Substitutions in a minibinder for a DUF4361 domain-containing protein

The target is a DUF4361 domain-containing protein from Chryseobacterium.

Target sequence: MACSCTSQKKNDAYIKEIDHQVHLLDSGTGLKKETIISGIGDGEKDRTVFTVSLIYNPGQPEYIKIEKKIDADYTYNNQFYYINQKLVKAKIDRKSNTNSETDYSVEYYLQRNTCIETINEDPEKSDCRKIKADSETALLDVFPLLPGNLK

Starting binder sequence: EDRLILKFDGSDVLIELDFKNKIVRVFDPYTFELLEEYEMVDYEFDEDGNLYVYYYDPDLGGIDYIFIPKEKVKFFLPYILN

In silico complex, binder last:
């Protein structure tokens, strides 16, 4: 019987490291936070507040978090975690502010632009390609604020 | 430390509200260069709960304001109370 090092064991170590970095960005000290609030003052129906927050430790700027919230009849909270602007973790939460829909929560771990682990995936609502695209849009939303782009 | 930045729909600028230092700053949305800096004179809530942020515009020679409707004020409170 041979002991084998599988892709699963390599992924476990990688995921553990990602969880460590996620913890530092969620709960660490010395974090800088830049928040953009949009959707104010134009009166369009259901154009509610969109909040995008860029969070990082200036001492380790290669690790960033972007939190994008939409607060309307549904609350969406998308938390994206990046290493060198490449997505490694996403936490997606939707909470109904009415009684008409169920809550939704899923987490993705990514390596080399590929989802390698998914937690609480709902086959009807989850799409790794979409989450990656959403994370790239979030980077654009905070582009002038990204470490290395500030003046 | 948290910085509060606004993007009004259809606007070509970003606006920072610095309640602690009482400054309103205007930035280029692509380069984040500072374009204008105004003194924040005051802020107030009206009877309906809407937020008015008043600033002095020396080019206008007077007080102008930024209006935040009551439905959106809750997102500004952490920055006002800090």
């Amino acid at each position: 019987m041979a002991c084998s090092c599988t892709s699963q064991k390599k992924n476990d170590a990688y995921i553990k490291e990602i969880d460590h970095q996620v913890h530092l960005l969620d709960s660490g000290t010395g974090l800088k936070k830049e928040t953009i609030i949009s959707g104010i003052g134009d009166g369009e129906k259901d154009r509610t507040v969109f909040t995008v927050s860029l969070i990082y430790n200036p001492g380790q700027p290669e690790y960033i978090k972007i939190e994008k919230k939409i607060d309307a009849d549904y609350t969406y909270n998308n938390q994206f975690y990046y290493i060198n602007q490449k997505l490694v973790k996403a936490k997606i939460d939707r909470k109904s502010n009415t009684n008409s829909e169920t809550d939704y929560s899923v987490e993705y771990y990514l390596q080399r632009n590929t989802c390698i682990e998914t937690i609480n995936e709902d086959p009807e609502k989850s799409d790794c390609r979409k989450i990656k695209a959403d994370s790239e849009t979030a980077l654009l939303d905070v582009f002038p604020l990204l470490p290395g782009n500030l003046k | 430390e948290d910085r509060l930045i606004l993007k009004f729909d259809g606007s070509d600028v970003l606006i920072e509200l610095d309640f602690k230092n009482k400054i309103v700053r205007v930035f280029d949305p692509y380069t984040f260069e500072l374009l204008e800096e105004y003194e924040m004179v005051d802020y107030e809530f009206d009877e309906d709960g809407n937020l008015y942020v008043y600033y002095y515009d020396p080019d206008l020679g007077g007080i102008d304001y930024i209006f935040i409707p009551k439905e959106k004020v809750k997102f500004f409170l952490p920055y006002i109370l800090n």

Every structure here is computed rather than measured, so read each effect on binding as a prediction.

1. In the starting binder, loop residue F8 rests against target I40, and helix residue F75 against target V49 and D71. Is the variant with F8V and F75W the better binder? Prediction: Yes, better. V8 only grazes target I40 and G41, while W75 keeps the old contacts and adds target T51 and K69. Binder L6 also settles against target I40. The broader tryptophan ring may explain the gain, though this pair cannot separate the two effects. This variant becomes the parent, the design on which further substitutions are made.

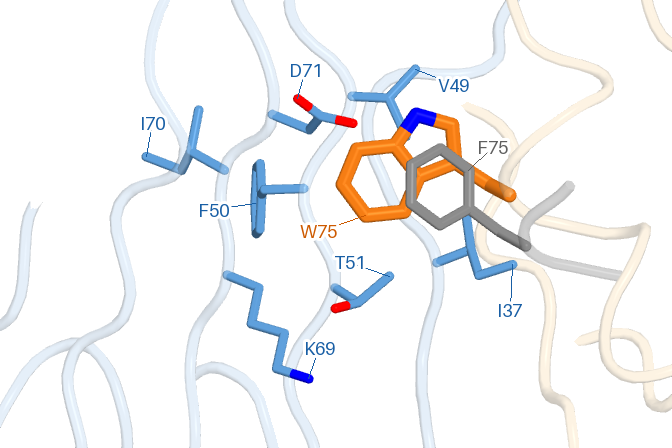
F75W near target V49, T51, K69 and D71, with the old side chain gray, the new one orange and target residues blue. In every panel, a dashed line is a polar contact in that particular model; the text goes by what most predictions agree on, which may be fewer bonds.

2. L6, in the binder's first strand, touches target I40, and binder W75 covers target V49, T51, K69 and D71. Would L6R with W75Y make binding worse or better? Prediction: Far worse. No reliable bound arrangement emerges. A charged arginine beside a nonpolar isoleucine is a plausible cause, but the smaller ring at position 75 could contribute.

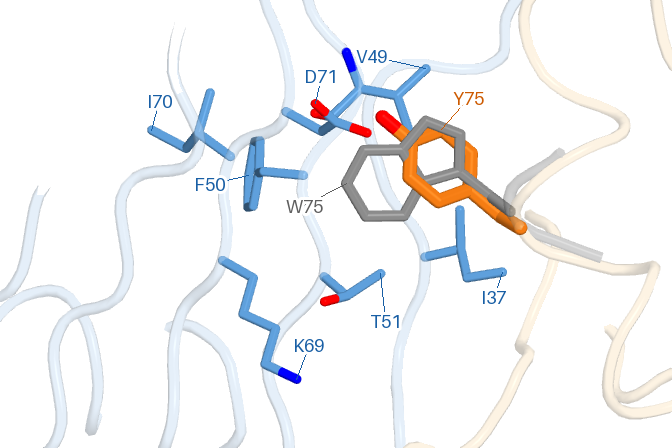
W75Y overlaid on the parent's pose, near target V49, T51, K69 and D71.

3. Binder R3, in the first strand, makes backbone hydrogen bonds with target K33 and T35 and a salt bridge with E34. Binder loop residue D9 bonds to the backbone of target I40 and pairs with target R47. Which way does affinity move with R3W and D9L? Prediction: Sharply downward. The binder cannot be placed with confidence. Both substitutions remove a salt-bridging charge, and either loss might be responsible.

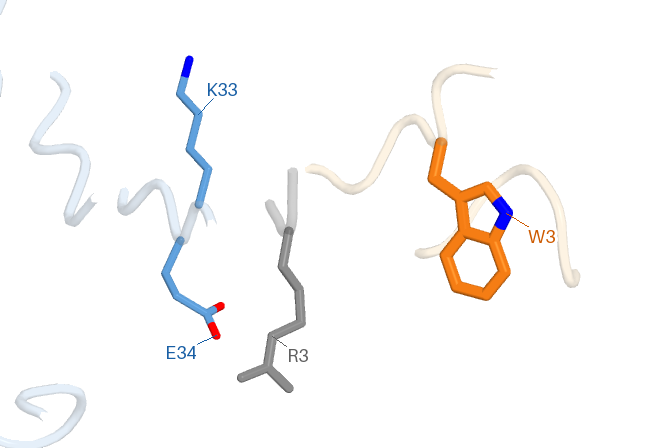
R3W overlaid on the parent's pose, beside target K33 and E34.

4. Binder R3 lies along target E34, its charge partner, but also near the positive target K32. Does R3Y alone bind more tightly than the parent? Prediction: No, binding is much weaker. The modeled complex becomes uncertain, this time from a single change. Arginine's attraction to E34 probably outweighs any repulsion from K32, and neutral tyrosine cannot supply it.

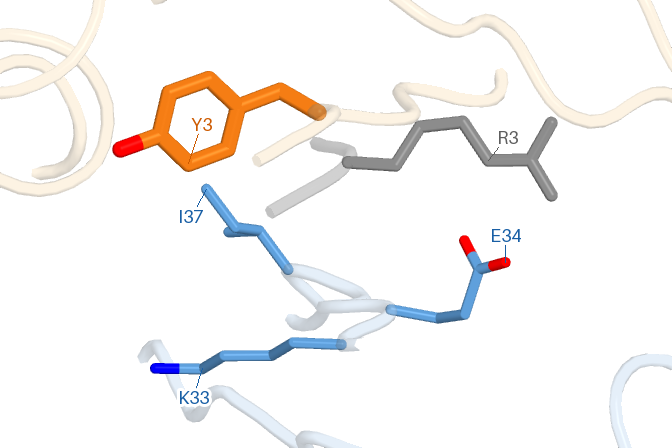
R3Y overlaid on the parent's pose, with target K33, E34 and I37.

5. Binder D9 contacts target I40 and R47, while binder Y30, in another loop, just brushes target P144. True or false: D9E with Y30F boosts affinity? Prediction: False, affinity stays about level. E9 keeps the backbone bond to I40 but loses the salt bridge, and F30 remains a glancing contact. Neither that bridge nor the tyrosine hydroxyl seems essential. The parent is retained.

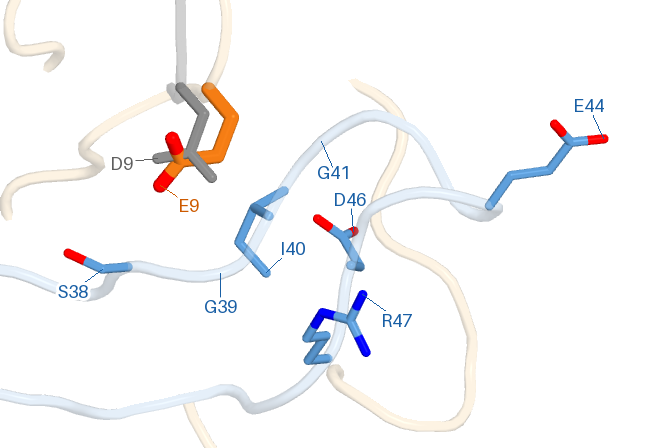
D9E beside target G39, I40, G41 and R47.

6. In the binder's first strand, R3 pairs with target E34 and K7 makes a backbone hydrogen bond with target I37. Is the variant with R3F and K7Q the better binder? Prediction: No, far worse. It has no dependable docked structure. Glutamine can in principle make the same backbone bond, so suspicion falls on R3F, which resembles the damaging R3Y, although K7Q is not tested alone.

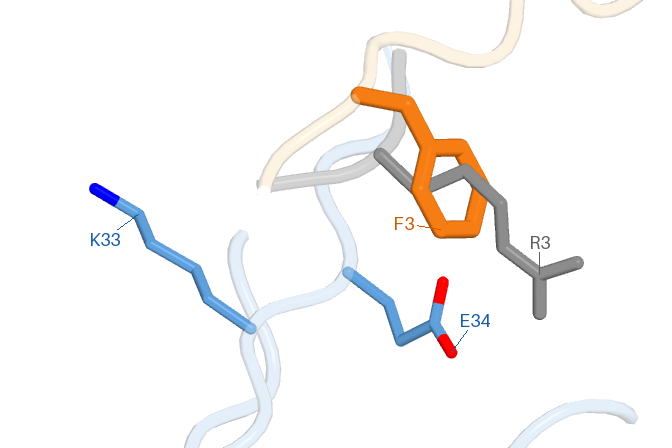
R3F superimposed on the parent's pose, next to target K33 and E34.

7. Binder L6 leans on target I40, and F76, in the binder's helix, on target I37 and I40. Would L6Y with F76L make binding worse or better? Prediction: Worse. The placement is too uncertain to read new contacts. Enlarging one side chain and shrinking the other may spoil their shared fit around I40, since nonpolar packing depends on shape.

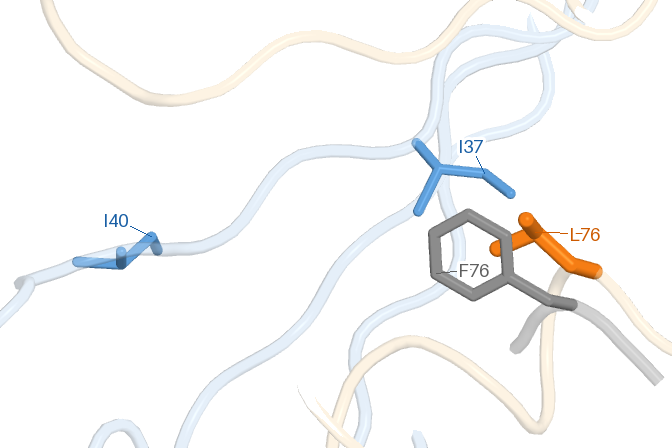
F76L with target I37 and I40.

8. K74, in the binder's helix, forms a salt bridge with target D71. Which way does affinity move with K74H? Prediction: Nowhere, it stays roughly put. Histidine, shorter and mostly uncharged, hardly reaches D71. The bridge therefore looks dispensable in this parent, which keeps its lysine.

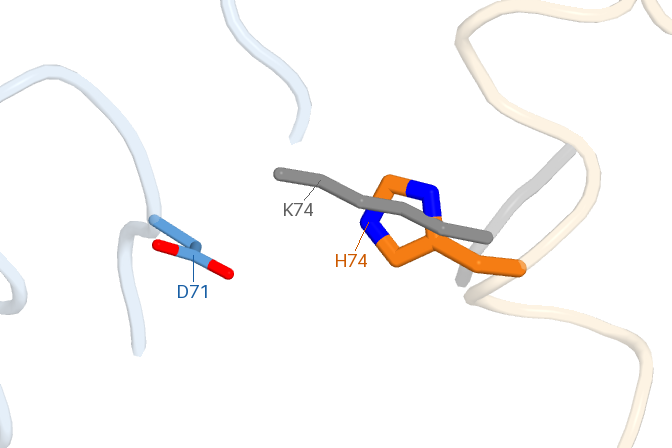
K74H beside target D71.

9. K74I gives the binder a branched, nonpolar side chain in place of that same partner for target D71. Does it bind more tightly than the parent? Prediction: No, binding is far weaker. No convincing complex forms in the model. Losing the bridge is not explanation enough, because histidine loses it too. Isoleucine may instead suit this polar spot poorly, or its branching may disturb the helix.

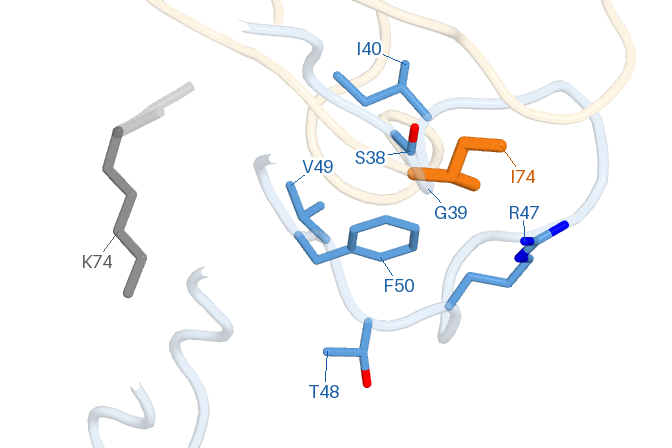
K74I overlaid on the parent's pose, with target G39, I40, R47 and V49.

10. K74R preserves the binder's positive charge opposite target D71. True or false: this substitution raises affinity? Prediction: False, affinity is essentially unchanged. Arginine forms the same salt bridge as lysine and apparently offers nothing extra, so the parent stands.

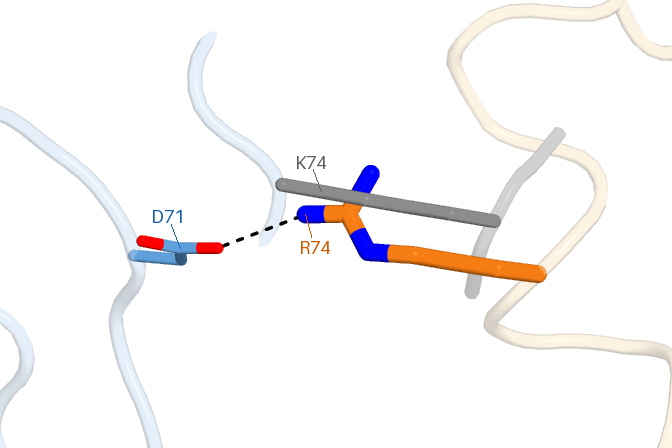
K74R beside target D71.

11. Binder D9 engages target I40 and R47, and binder W75 spans target V49, T51, K69 and D71. Is the variant with D9G and W75F the better binder? Prediction: No, worse. Its position on the target is unresolved. Glycine may loosen the loop, and returning to phenylalanine may give up tryptophan's reach, but the two effects cannot be told apart.

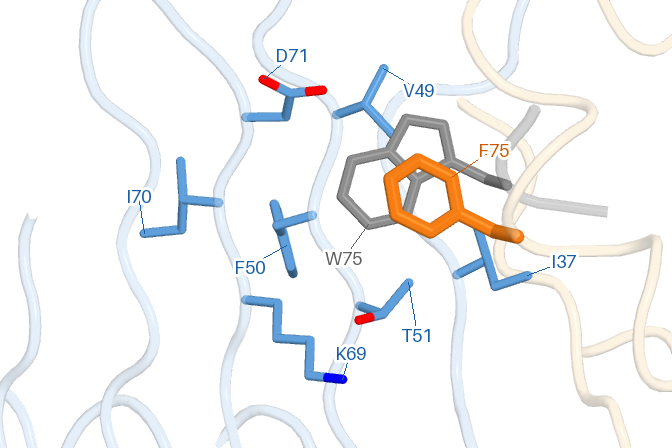
W75F among target V49, T51, K69 and D71.

12. I5, in the binder's first strand, makes backbone hydrogen bonds with target T35 and I37, and its side chain meets target I36 and L145. Would I5F make binding worse or better? Prediction: Much better. F5 keeps all of this and also presses against target E34 and T35, while binder L14 gains contact with target I36. The larger ring probably fills the space between the target's strand and its L145 helix more completely. I5F joins the parent.

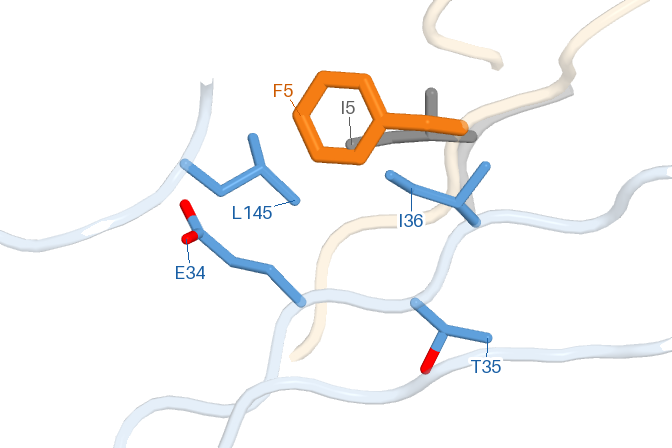
I5F among target E34, T35, I36 and L145.

13. Binder loop residue P29 skims target P144. Binder helix residue K72 lies against target I40 and V49 and hydrogen-bonds to the backbone of target G39. Which way does affinity move with P29Y and K72A? Prediction: Upward. Y29 now rests on P144, and A72 keeps the nonpolar contacts without the hydrogen bond. Binder L14, P69 and K74 gain packing against target P144, I40 and D71, respectively, while binder W75 leaves target V49. Aromatic rings often stack well on proline, but either substitution could drive the gain. Both are carried forward.

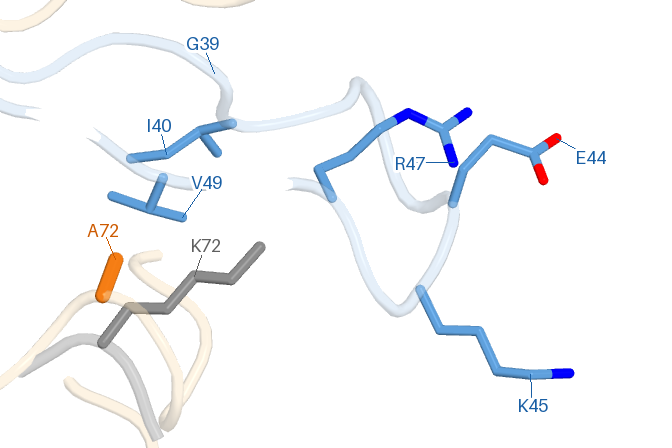
K72A near target G39, I40, R47 and V49.

14. Binder Y29 sits on target P144, and binder W75 now covers target I37, T51, K69 and D71. Does the variant with Y29F and W75F bind more tightly than the parent? Prediction: No, binding is weaker. F29 still meets P144. F75 touches target I37, V49 and T51 but misses K69 and D71. That shorter reach is the likelier cause, though the lost tyrosine hydroxyl could matter too.

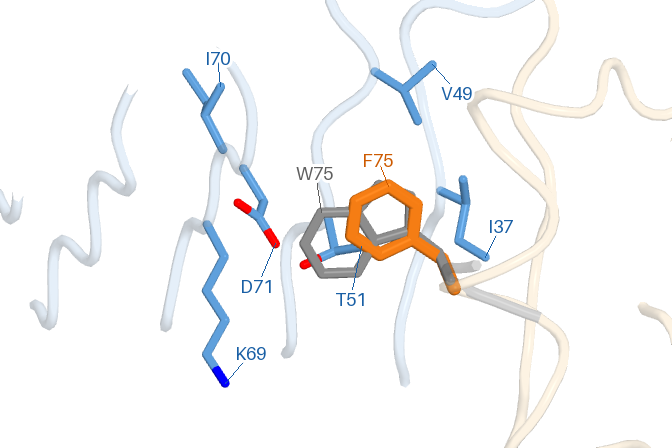
W75F with target I37, V49, T51, K69 and D71.

15. Binder V8 makes only light contact with target I40 and G41. True or false: V8F, which restores the starting residue, boosts affinity? Prediction: False, it stays about level. F8 lies against I40, but binder L6 loses its own contact there, so the changes may cancel. This also hints that W75 supplies the first variant's gain. The parent keeps V8.

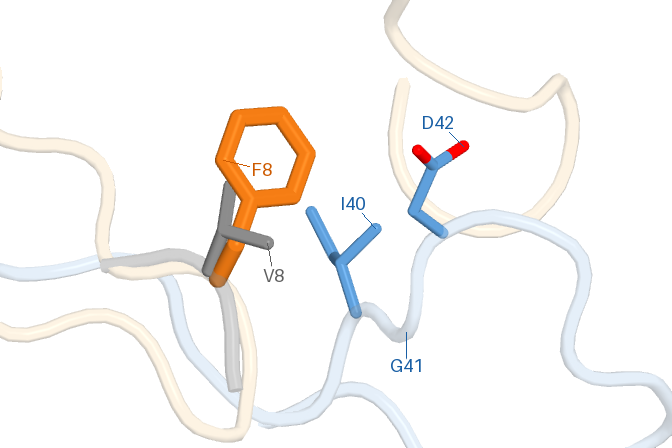
V8F near target I40, G41 and D42.

16. Binder D9 now nestles against target G39 and I40, retaining its backbone bond, and binder loop residue F32 touches target L145. Is the variant with D9L and F32N the better binder? Prediction: No, worse. L9 keeps those contacts and adds target G41. N32 trades L145 for target P144, N149 and L150, hydrogen-bonding to the N149 backbone, and binder F5 and F27 also reach L150. These added contacts do not explain the decline. Losing an aromatic ring beside L145 might, as might putting leucine in a partly polar setting.

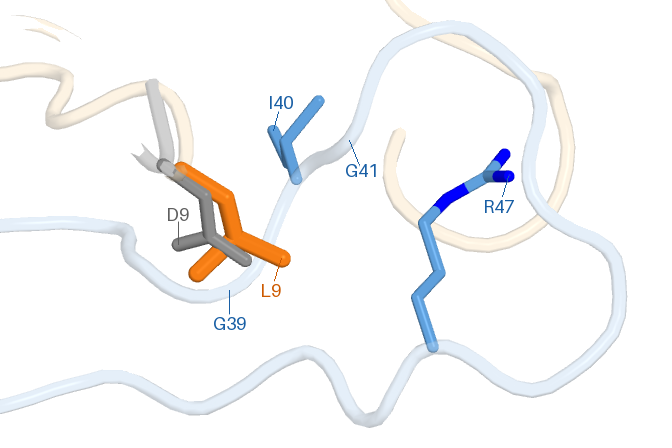
D9L beside target G39, I40, G41 and R47.

17. Binder W75 lies across target I37, T51, K69 and D71. Would W75D alone make binding worse or better? Prediction: Worse. Aspartate makes a hydrogen bond to T51 but gives up the ring's packing. A small polar group seems a poor exchange for that broad surface, and its negative charge may be unwelcome near D71.

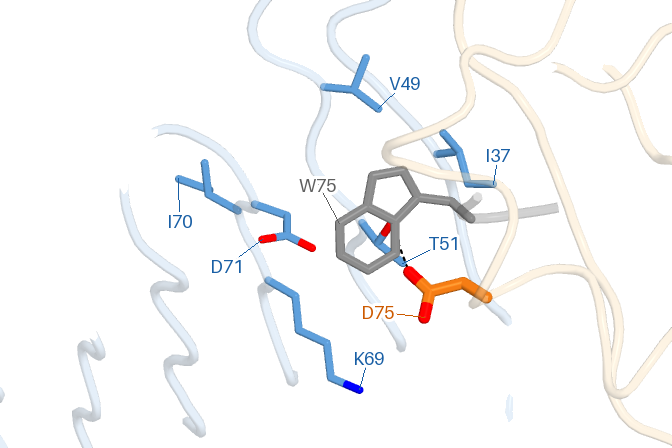
W75D among target I37, T51, K69 and D71.

18. In the current parent, binder K74 both lies against target D71 and forms a salt bridge with it. Which way does affinity move with K74R in this setting? Prediction: Downward. Arginine keeps both interactions, and binder D9 even regains its bridge to target R47, so the contacts leave the drop unexplained. A substitution that is neutral in one parent need not be neutral in another.

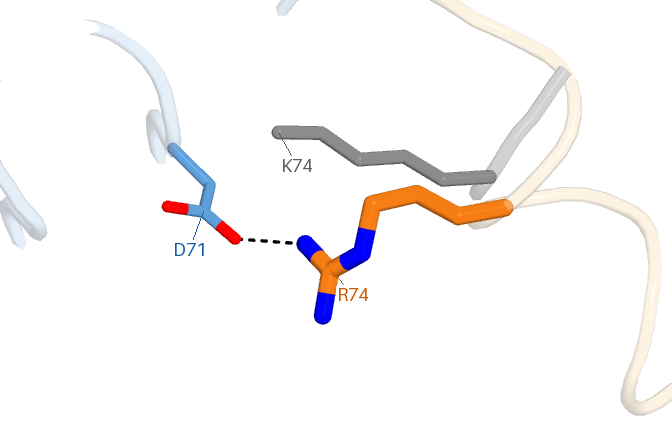
K74R next to target D71.

19. E1, at the binder's tip, scarcely meets target L31 and K33, while L14, in its second strand, fits against target I36 and P144. Does the variant with E1M and L14F bind more tightly than the parent? Prediction: No, binding is much weaker. M1 touches target K32 and F14 keeps leucine's partners, but binder Y29 loses its packing on P144. The bulkier ring may crowd Y29 away, though a cost from E1M cannot be excluded.

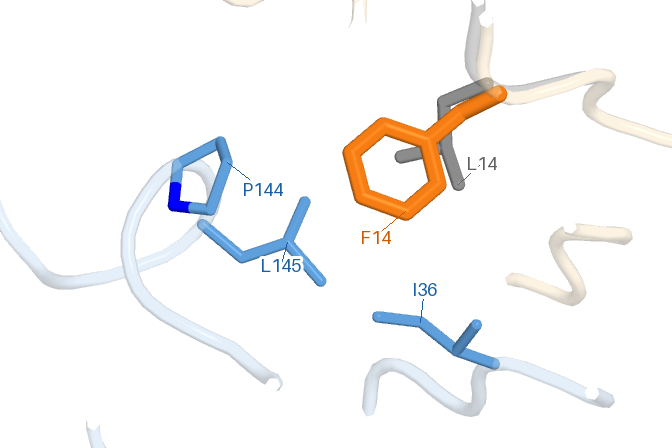
L14F near target I36, P144 and L145.

The best design overall is variant 13, which carries I5F, F8V, P29Y, K72A and F75W. It is predicted to bind far better than the start, and its interface is modeled with confidence.

Final binder sequence: EDRLFLKVDGSDVLIELDFKNKIVRVFDYYTFELLEEYEMVDYEFDEDGNLYVYYYDPDLGGIDYIFIPKEAVKWFLPYILN

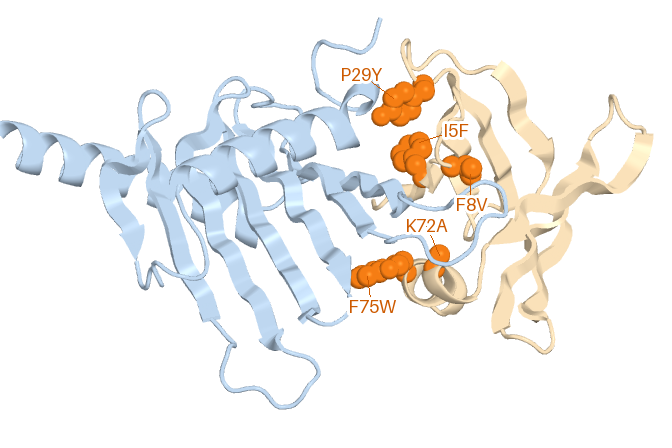
The whole final complex, with the target pale blue, the binder pale orange and side chains that differ from the start as orange spheres.

The predictions favor a binder whose first strand pairs with the target's, through backbone hydrogen bonds from binder positions 3, 5 and 7 to target K33, T35 and I37. On that strand they favor arginine at 3, opposite target E34, and phenylalanine at 5, against target I36 and L145. Single substitutions support both choices.

Around the strand, they favor well-fitted nonpolar surfaces. Binder L6, P69, A72 and F76 surround target I40, and tryptophan at binder position 75 stretches from target I37 to K69 and D71. Binder L14, Y29 and F32 cover the patch formed by target I36, P144 and L145, although the evidence for these three comes from paired substitutions. Lysine is the safest choice at binder position 74, while position 8 accepts valine or phenylalanine and position 9 appears to accept either acidic residue.

The clearest things to avoid in the binder are an aromatic ring at 3, isoleucine at 74 and aspartate at 75. More tentatively, the predictions also disfavor a smaller ring at 75, arginine or tyrosine at 6, extra bulk at 14, and giving up phenylalanine at 32 or 76.